# Side chains at the interface between a minibinder and DinB

A methionine marks the binding site on damage-inducible protein DinB from Bacteroidota, placing a flexible, nonpolar side chain on a helical surface that also carries many charged groups. The binder is a helical miniprotein of 69 residues.

Target sequence: MHLQNLTTRFIRYNLWANERLASWLMTVDRNILYEKTGSSFGTIDRTLQHMLSAQIYWLTLFTKGQITEFSQPIRENAVDQIIADLIISSQQLIDGLSVLNEQQLTERIKVSDSTQSRYEYILHIVNHGSYHRGQVVTMCRALGITGEIPVTDYDAYLWWIENM

Starting binder: MSEKEQQRALDDRFLEALRRFAASGDPGEKERLRAEMIRILEEFERRFPKAKGPANVMRAVIERYVLRN

In silico complex, binder last:
Amino acid sequence: MHLQNLTTRFIRYNLWANERLASWLMTVDRNILYEKTGSSFGTIDRTLQHMLSAQIYWLTLFTKGQITEFSQPIRENAVDQIIADLIISSQQLIDGLSVLNEQQLTERIKVSDSTQSRYEYILHIVNHGSYHRGQVVTMCRALGITGEIPVTDYDAYLWWIENM
Amino acid sequence: MSEKEQQRALDDRFLEALRRFAASGDPGEKERLRAEMIRILEEFERRFPKAKGPANVMRAVIERYVLRN
């Protein structure tokens, strides 16, 4: 399997997982998304904002463009916009990263004080998303949300693509 | 048959259309999928007027991604 196929599958998984989380979050009481918790970002909506900011950061870096579309004024009750932008930026990561060839994926690039192959940063983007999706689900449970939680494990995605 | 299940079915249809739209290189197919996503939003708003969140997300995706591509 070429490195391009692996990274493309992994970044497509990131969108799939974010879509499933988003769909589930739309079934919960919106007030829950703003409730304070003991988490690092204080609330679910701020955790989602952090996930979005990270995706925009990496999207900007990989496309070398300044993506002003994601530079938004801070607004109250913006959680629906955060969720929409999370989906949009996840798709845009696919659009921009799935076209990278083997040489581009293995090329080392400097980001801040670190120099890594481009594919390592792609792995980071997806792993970072998984980390915070886990936090979001945990916060929802702690705030009293019951019912089925969407499965967003990577092997569930692999099963899903094999059975579509 | 629940209202939540019906809402989820429309959301699933919307996201499937988005995936096909983003993957398509055919302008005719993209236009058809764009119209489908707009119709899904209109149907969702008509059938589930109290479910503002999902409708707001669909609208934002249409306005900020689908109509710009």

The binder meets the target through helices 1 and 3. Each candidate is made from the best design so far, the current lead, and compared with it. All structures and effects described here come from computation, and none has been measured in an experiment.

## The surfaces around target E19 and A84

The first candidate combines R19K and R68M. Binder R19, on helix 1, forms a salt bridge with target E19 and rests against target W160, while binder R68, on helix 3, only grazes target E69. The pair is predicted to impair binding severely. No reliable model of the complex emerges, so the new contacts are unknown and the loss cannot be assigned to either change.

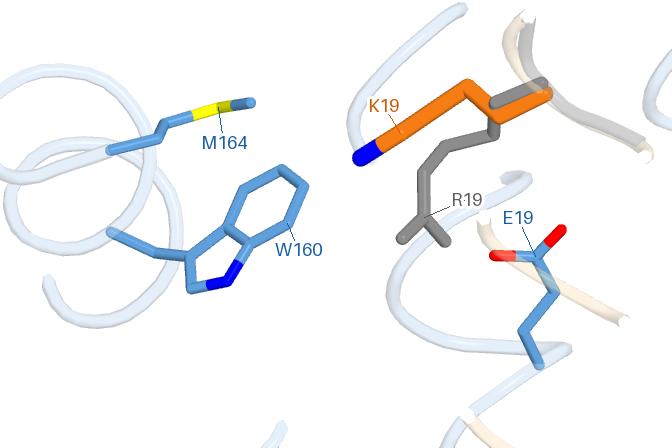
R19K overlaid on the current lead's pose, with the old side chain in gray, the new one in orange and target E19, W160 and M164 in blue. Each close-up shows one of several predicted models, with close polar atoms joined by dashes; the text goes by what most predictions agree on, which may be fewer bonds.

V57A shortens a helix 3 valine that sits against target D80, I83 and A84. Predicted binding is greatly impaired, and the binder cannot be placed with confidence. Alanine lacks the two methyl branches of valine and probably leaves this patch underfilled.

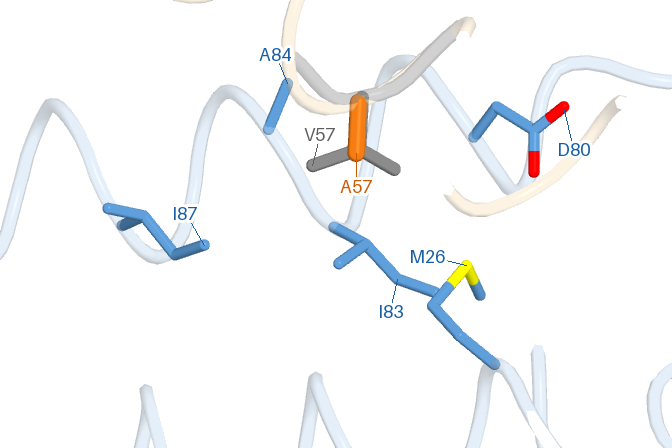
V57A overlaid on the current lead's pose, near target M26, D80, I83, A84 and I87.

R19E reverses the charge of the binder arginine that contacts target E19 and W160. It is predicted to leave binding about the same, and the starting design remains the current lead. The glutamate pairs with target R12 and lies against target L15, and binder D12 gains a salt bridge to target R20. However, hydrogen bonds to target S23 and T27 disappear, and binder D11 comes close to the like charge of target E19. These gains and losses plausibly cancel.

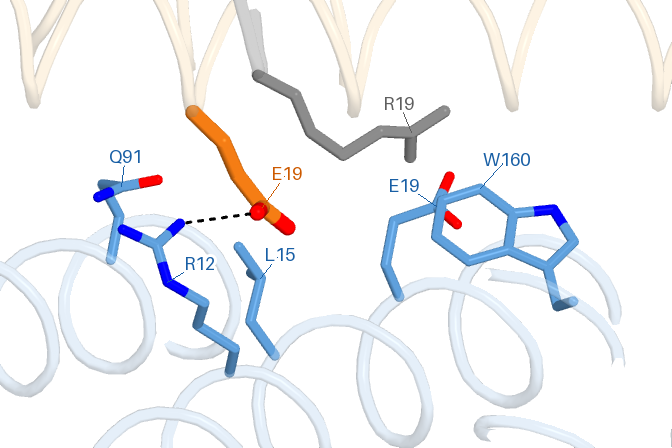
R19E with target R12, L15, E19, Q91 and W160.

V57E puts an acid in place of the valine facing target D80, I83 and A84. This change is predicted to impair binding sharply and yields no dependable complex. A carboxylate here would likely lose contact with water while being repelled by target D80.

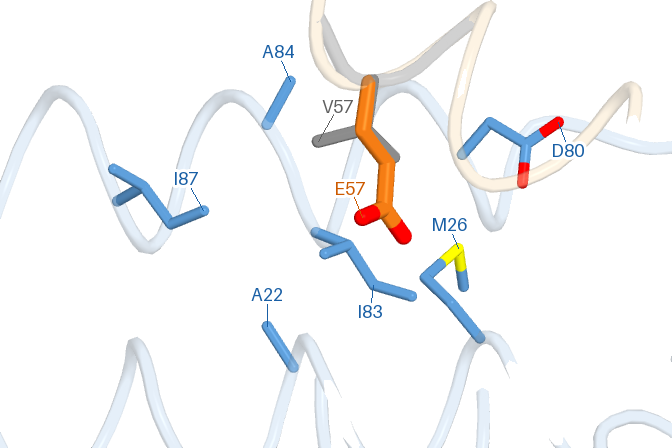
V57E overlaid on the current lead's pose, near target M26, D80, I83, A84 and I87.

A60G removes a helix 3 methyl group that lightly contacts target Q81, A84 and I88. It is predicted to improve binding greatly, and the candidate becomes the current lead. The glycine still skims target A84 and I88, and neighboring binder V61 now reaches target I87. Glycine usually destabilizes a helix, but here it may let helix 3 settle more snugly. The small shift in contacts only partly explains so large an effect.

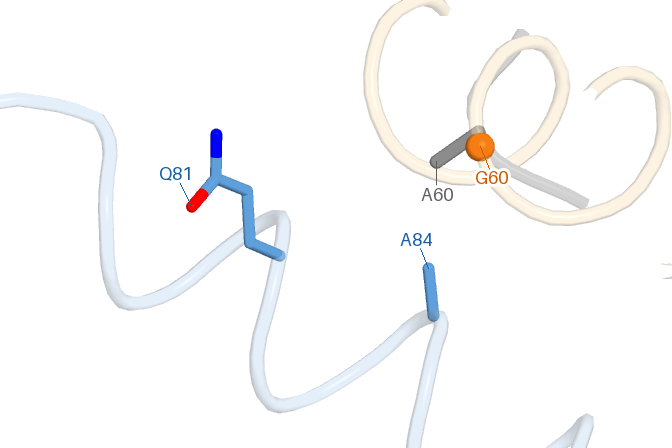
A60G beside target Q81 and A84.

## Helices 1 and 3 across the site

R8N replaces a helix 1 arginine that leans on target S23, close to the positive charge of target R20. A severe impairment of binding is predicted, with no trustworthy placement of the binder. Removing a likely repulsion is therefore not enough. Asparagine's poor fit in helices may be responsible, although the contacts do not settle the matter.

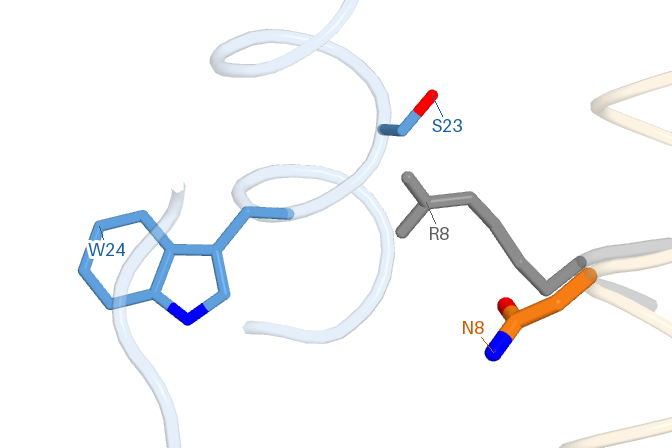
R8N beside target S23 and W24.

The next candidate makes two helix 1 changes, L15Y and A22T, where the leucine contacts target E19 and the alanine contacts target Q91. Together they are predicted to impair binding heavily, and the bound arrangement is uncertain. Both add bulk, and threonine suits a helix less well than alanine, but this candidate does not separate their effects.

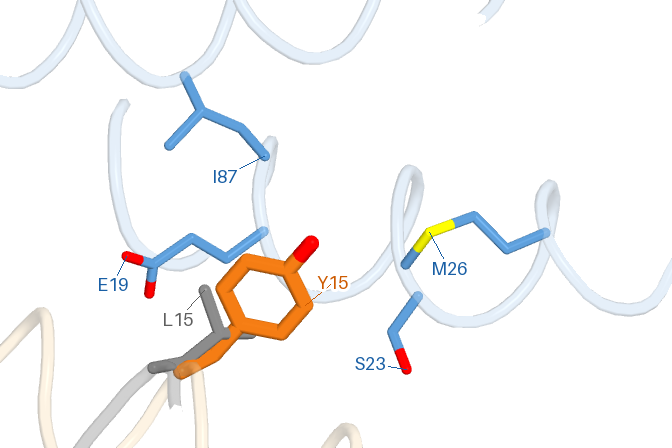
L15Y with target E19, S23, M26 and I87.

K4Y and R64N alter a helix 1 lysine that brushes target T27 and a helix 3 arginine that forms a salt bridge with target D85. Modelled binding is far weaker, and no reliable complex is obtained. Asparagine cannot preserve the ion pair, which is a plausible cause, though the tyrosine may also contribute.

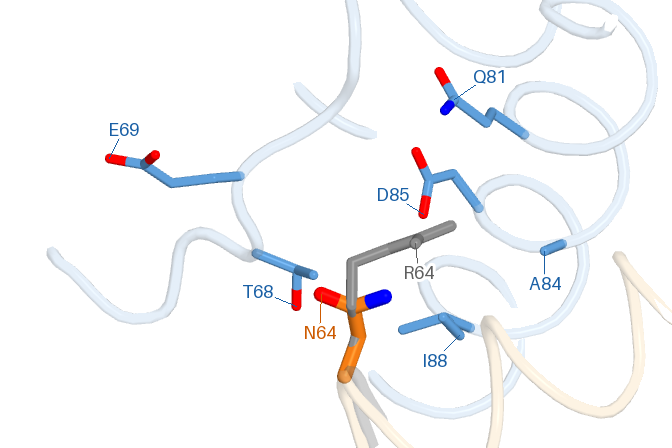
R64N overlaid on the current lead's pose, near target T68, E69, Q81, A84, D85 and I88.

V57I adds one carbon to the valine, which in the current lead nestles among target M26, D80, I83 and A84. The change is predicted to impair binding greatly, leaving the binder without a well-defined position. Since alanine and glutamate also fare badly, the patch appears to select for exact size and shape as well as nonpolar character.

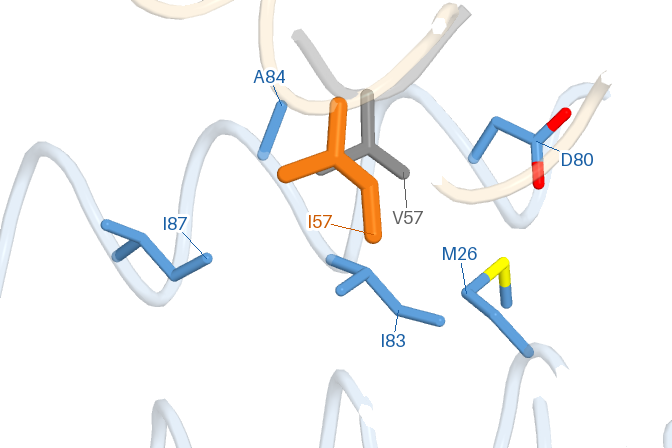
V57I among target M26, D80, I83, A84 and I87.

D11L exchanges a helix 1 aspartate, hydrogen-bonded to target S23, for leucine. This candidate is predicted to improve binding, so D11L joins A60G in the current lead. The leucine lies against target M26, and binder D12 takes over the hydrogen bond to target S23. Binder R8 is no longer close to target R20, while binder V61 loses its contact with target I87. The likely benefit is that the methionine gains nonpolar cover while the serine keeps a partner.

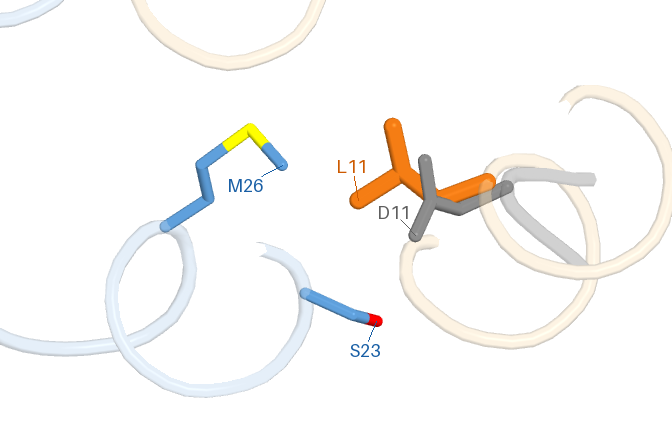
D11L beside target S23 and M26.

## Helix 2 and the target acids facing helix 3

R46E reverses a charge on helix 2, at a position with no consistent target contact. Predicted binding is essentially unchanged, and the change is not kept. The glutamate also finds no lasting partner, which probably explains why charge matters little here.

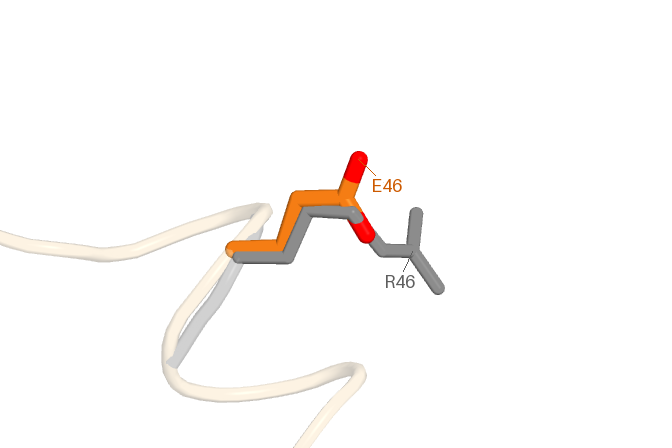
R46E, with no target residue near enough to be drawn.

R64M replaces the arginine paired with target D85 by a long, uncharged side chain. It is predicted to impair binding. The methionine makes only glancing contact with target I88, and the salt bridge is gone. Because this change is made alone, it supports the inference that binder position 64 needs charge as well as length.

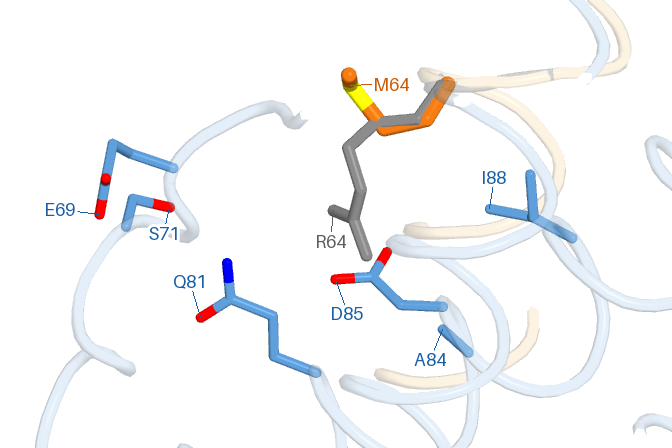
R64M with target E69, S71, Q81, A84, D85 and I88.

G53S and V57P both fall on helix 3, where the glycine just reaches target R30 and D80 and the valine fits against target M26, D80, I83 and A84. The prediction is a large impairment of binding, without a credible bound structure. Proline lacks the backbone amide hydrogen that helices rely on, and it replaces a sensitive valine. That makes it the likelier cause, although the serine is not tested separately.

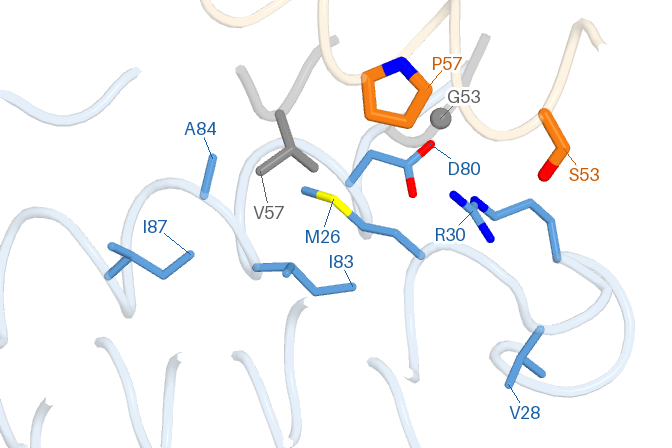
V57P and G53S with target M26, R30, D80, I83, A84 and I87.

## The surfaces around target S23 and I87

R8V and L15Y change the helix 1 arginine, now resting on target W24 and T27, and the leucine beside target E19. Binding is predicted to stay much as it is, and the current lead stands. The valine only skims target S23 and T27, while the tyrosine contacts target E19 and I87. Binder V61 regains target I87, but binder D12 loses its hydrogen bond to target S23, so the effects may offset each other. The tolerance of tyrosine casts suspicion on A22T in the earlier pair, though the surrounding sequence differs. Arginine is also dispensable at binder position 8 in this setting.

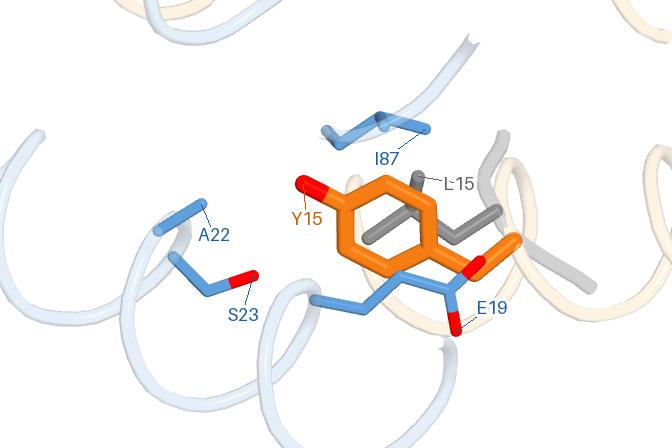
L15Y with target E19, A22, S23 and I87.

D12T and R68Y replace the aspartate that hydrogen-bonds to target S23 and the arginine at the fringe of target T68 and E69. In combination they are predicted to impair binding. Neither new side chain holds a steady contact with the target. The lost hydrogen bond is a reasonable explanation, but the lost contact with the target loop may share the blame.

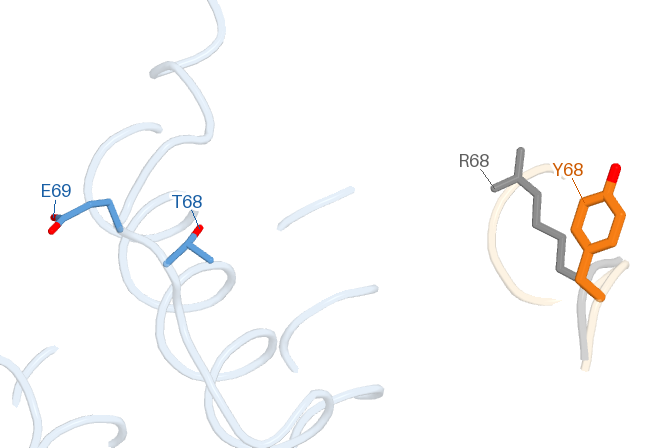
R68Y near target T68 and E69.

I38R and V61I alter a helix 2 isoleucine without a regular target partner and a helix 3 valine lying on target A84 and I88. The candidate is predicted to improve binding, and both changes enter the current lead. Binder I61 spans target A84, I87 and I88, and binder R68 settles against target T68, while binder R38 makes no stable contact. Broader nonpolar packing by I61 is the more visible explanation, but no candidate isolates it from I38R.

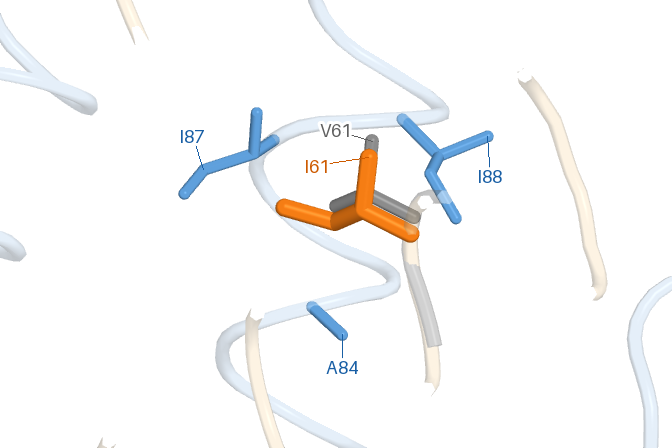
V61I with target A84, I87 and I88.

## The whole interface

The best design carries D11L, I38R, A60G and V61I, which together are predicted to improve binding greatly over the start. Its interface is modelled with confidence, although binder R8 again lies near the like charge of target R20.

Final binder: MSEKEQQRALLDRFLEALRRFAASGDPGEKERLRAEMRRILEEFERRFPKAKGPANVMRGIIERYVLRN

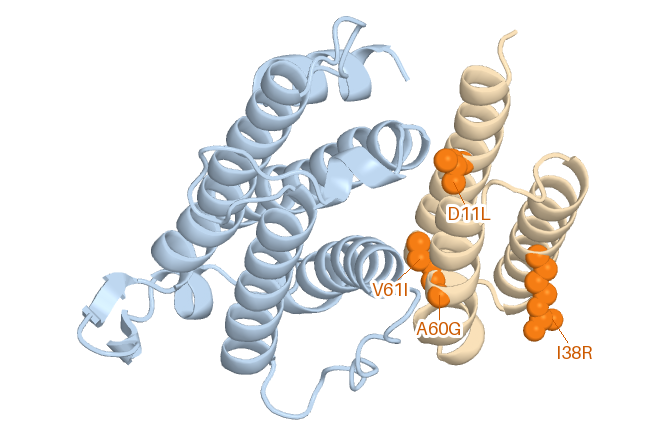
The final complex, with the target in pale blue, the binder in pale orange and the side chains that differ from the start as orange spheres.

## What DinB wants from a binder

The predictions favor closely fitted nonpolar side chains over target M26, I83, A84, I87 and I88. Binder position 57 calls for valine, with leucine at 11 joining it and P54 around the target methionine. Glycine is preferred to alanine at binder position 60, and isoleucine at 61 is favored when accompanied by I38R.

Around this core, the predictions favor a positive side chain at binder position 64, facing target D85, and probably a hydrogen-bond acceptor at 12 that can reach target S23. Binder N56 and Y65 add hydrogen bonds to target D80 and D95, respectively, though neither is varied. Binder position 19 accepts arginine or glutamate, each finding an opposite charge on the target, and position 46 accepts either without contacting it.

The changes to avoid are shrinking, enlarging or charging binder V57, neutralizing binder R64 and placing asparagine at binder position 8. The pairs R19K with R68M, L15Y with A22T, K4Y with R64N, G53S with V57P and D12T with R68Y are also predicted to impair binding, although the share of each member remains unresolved.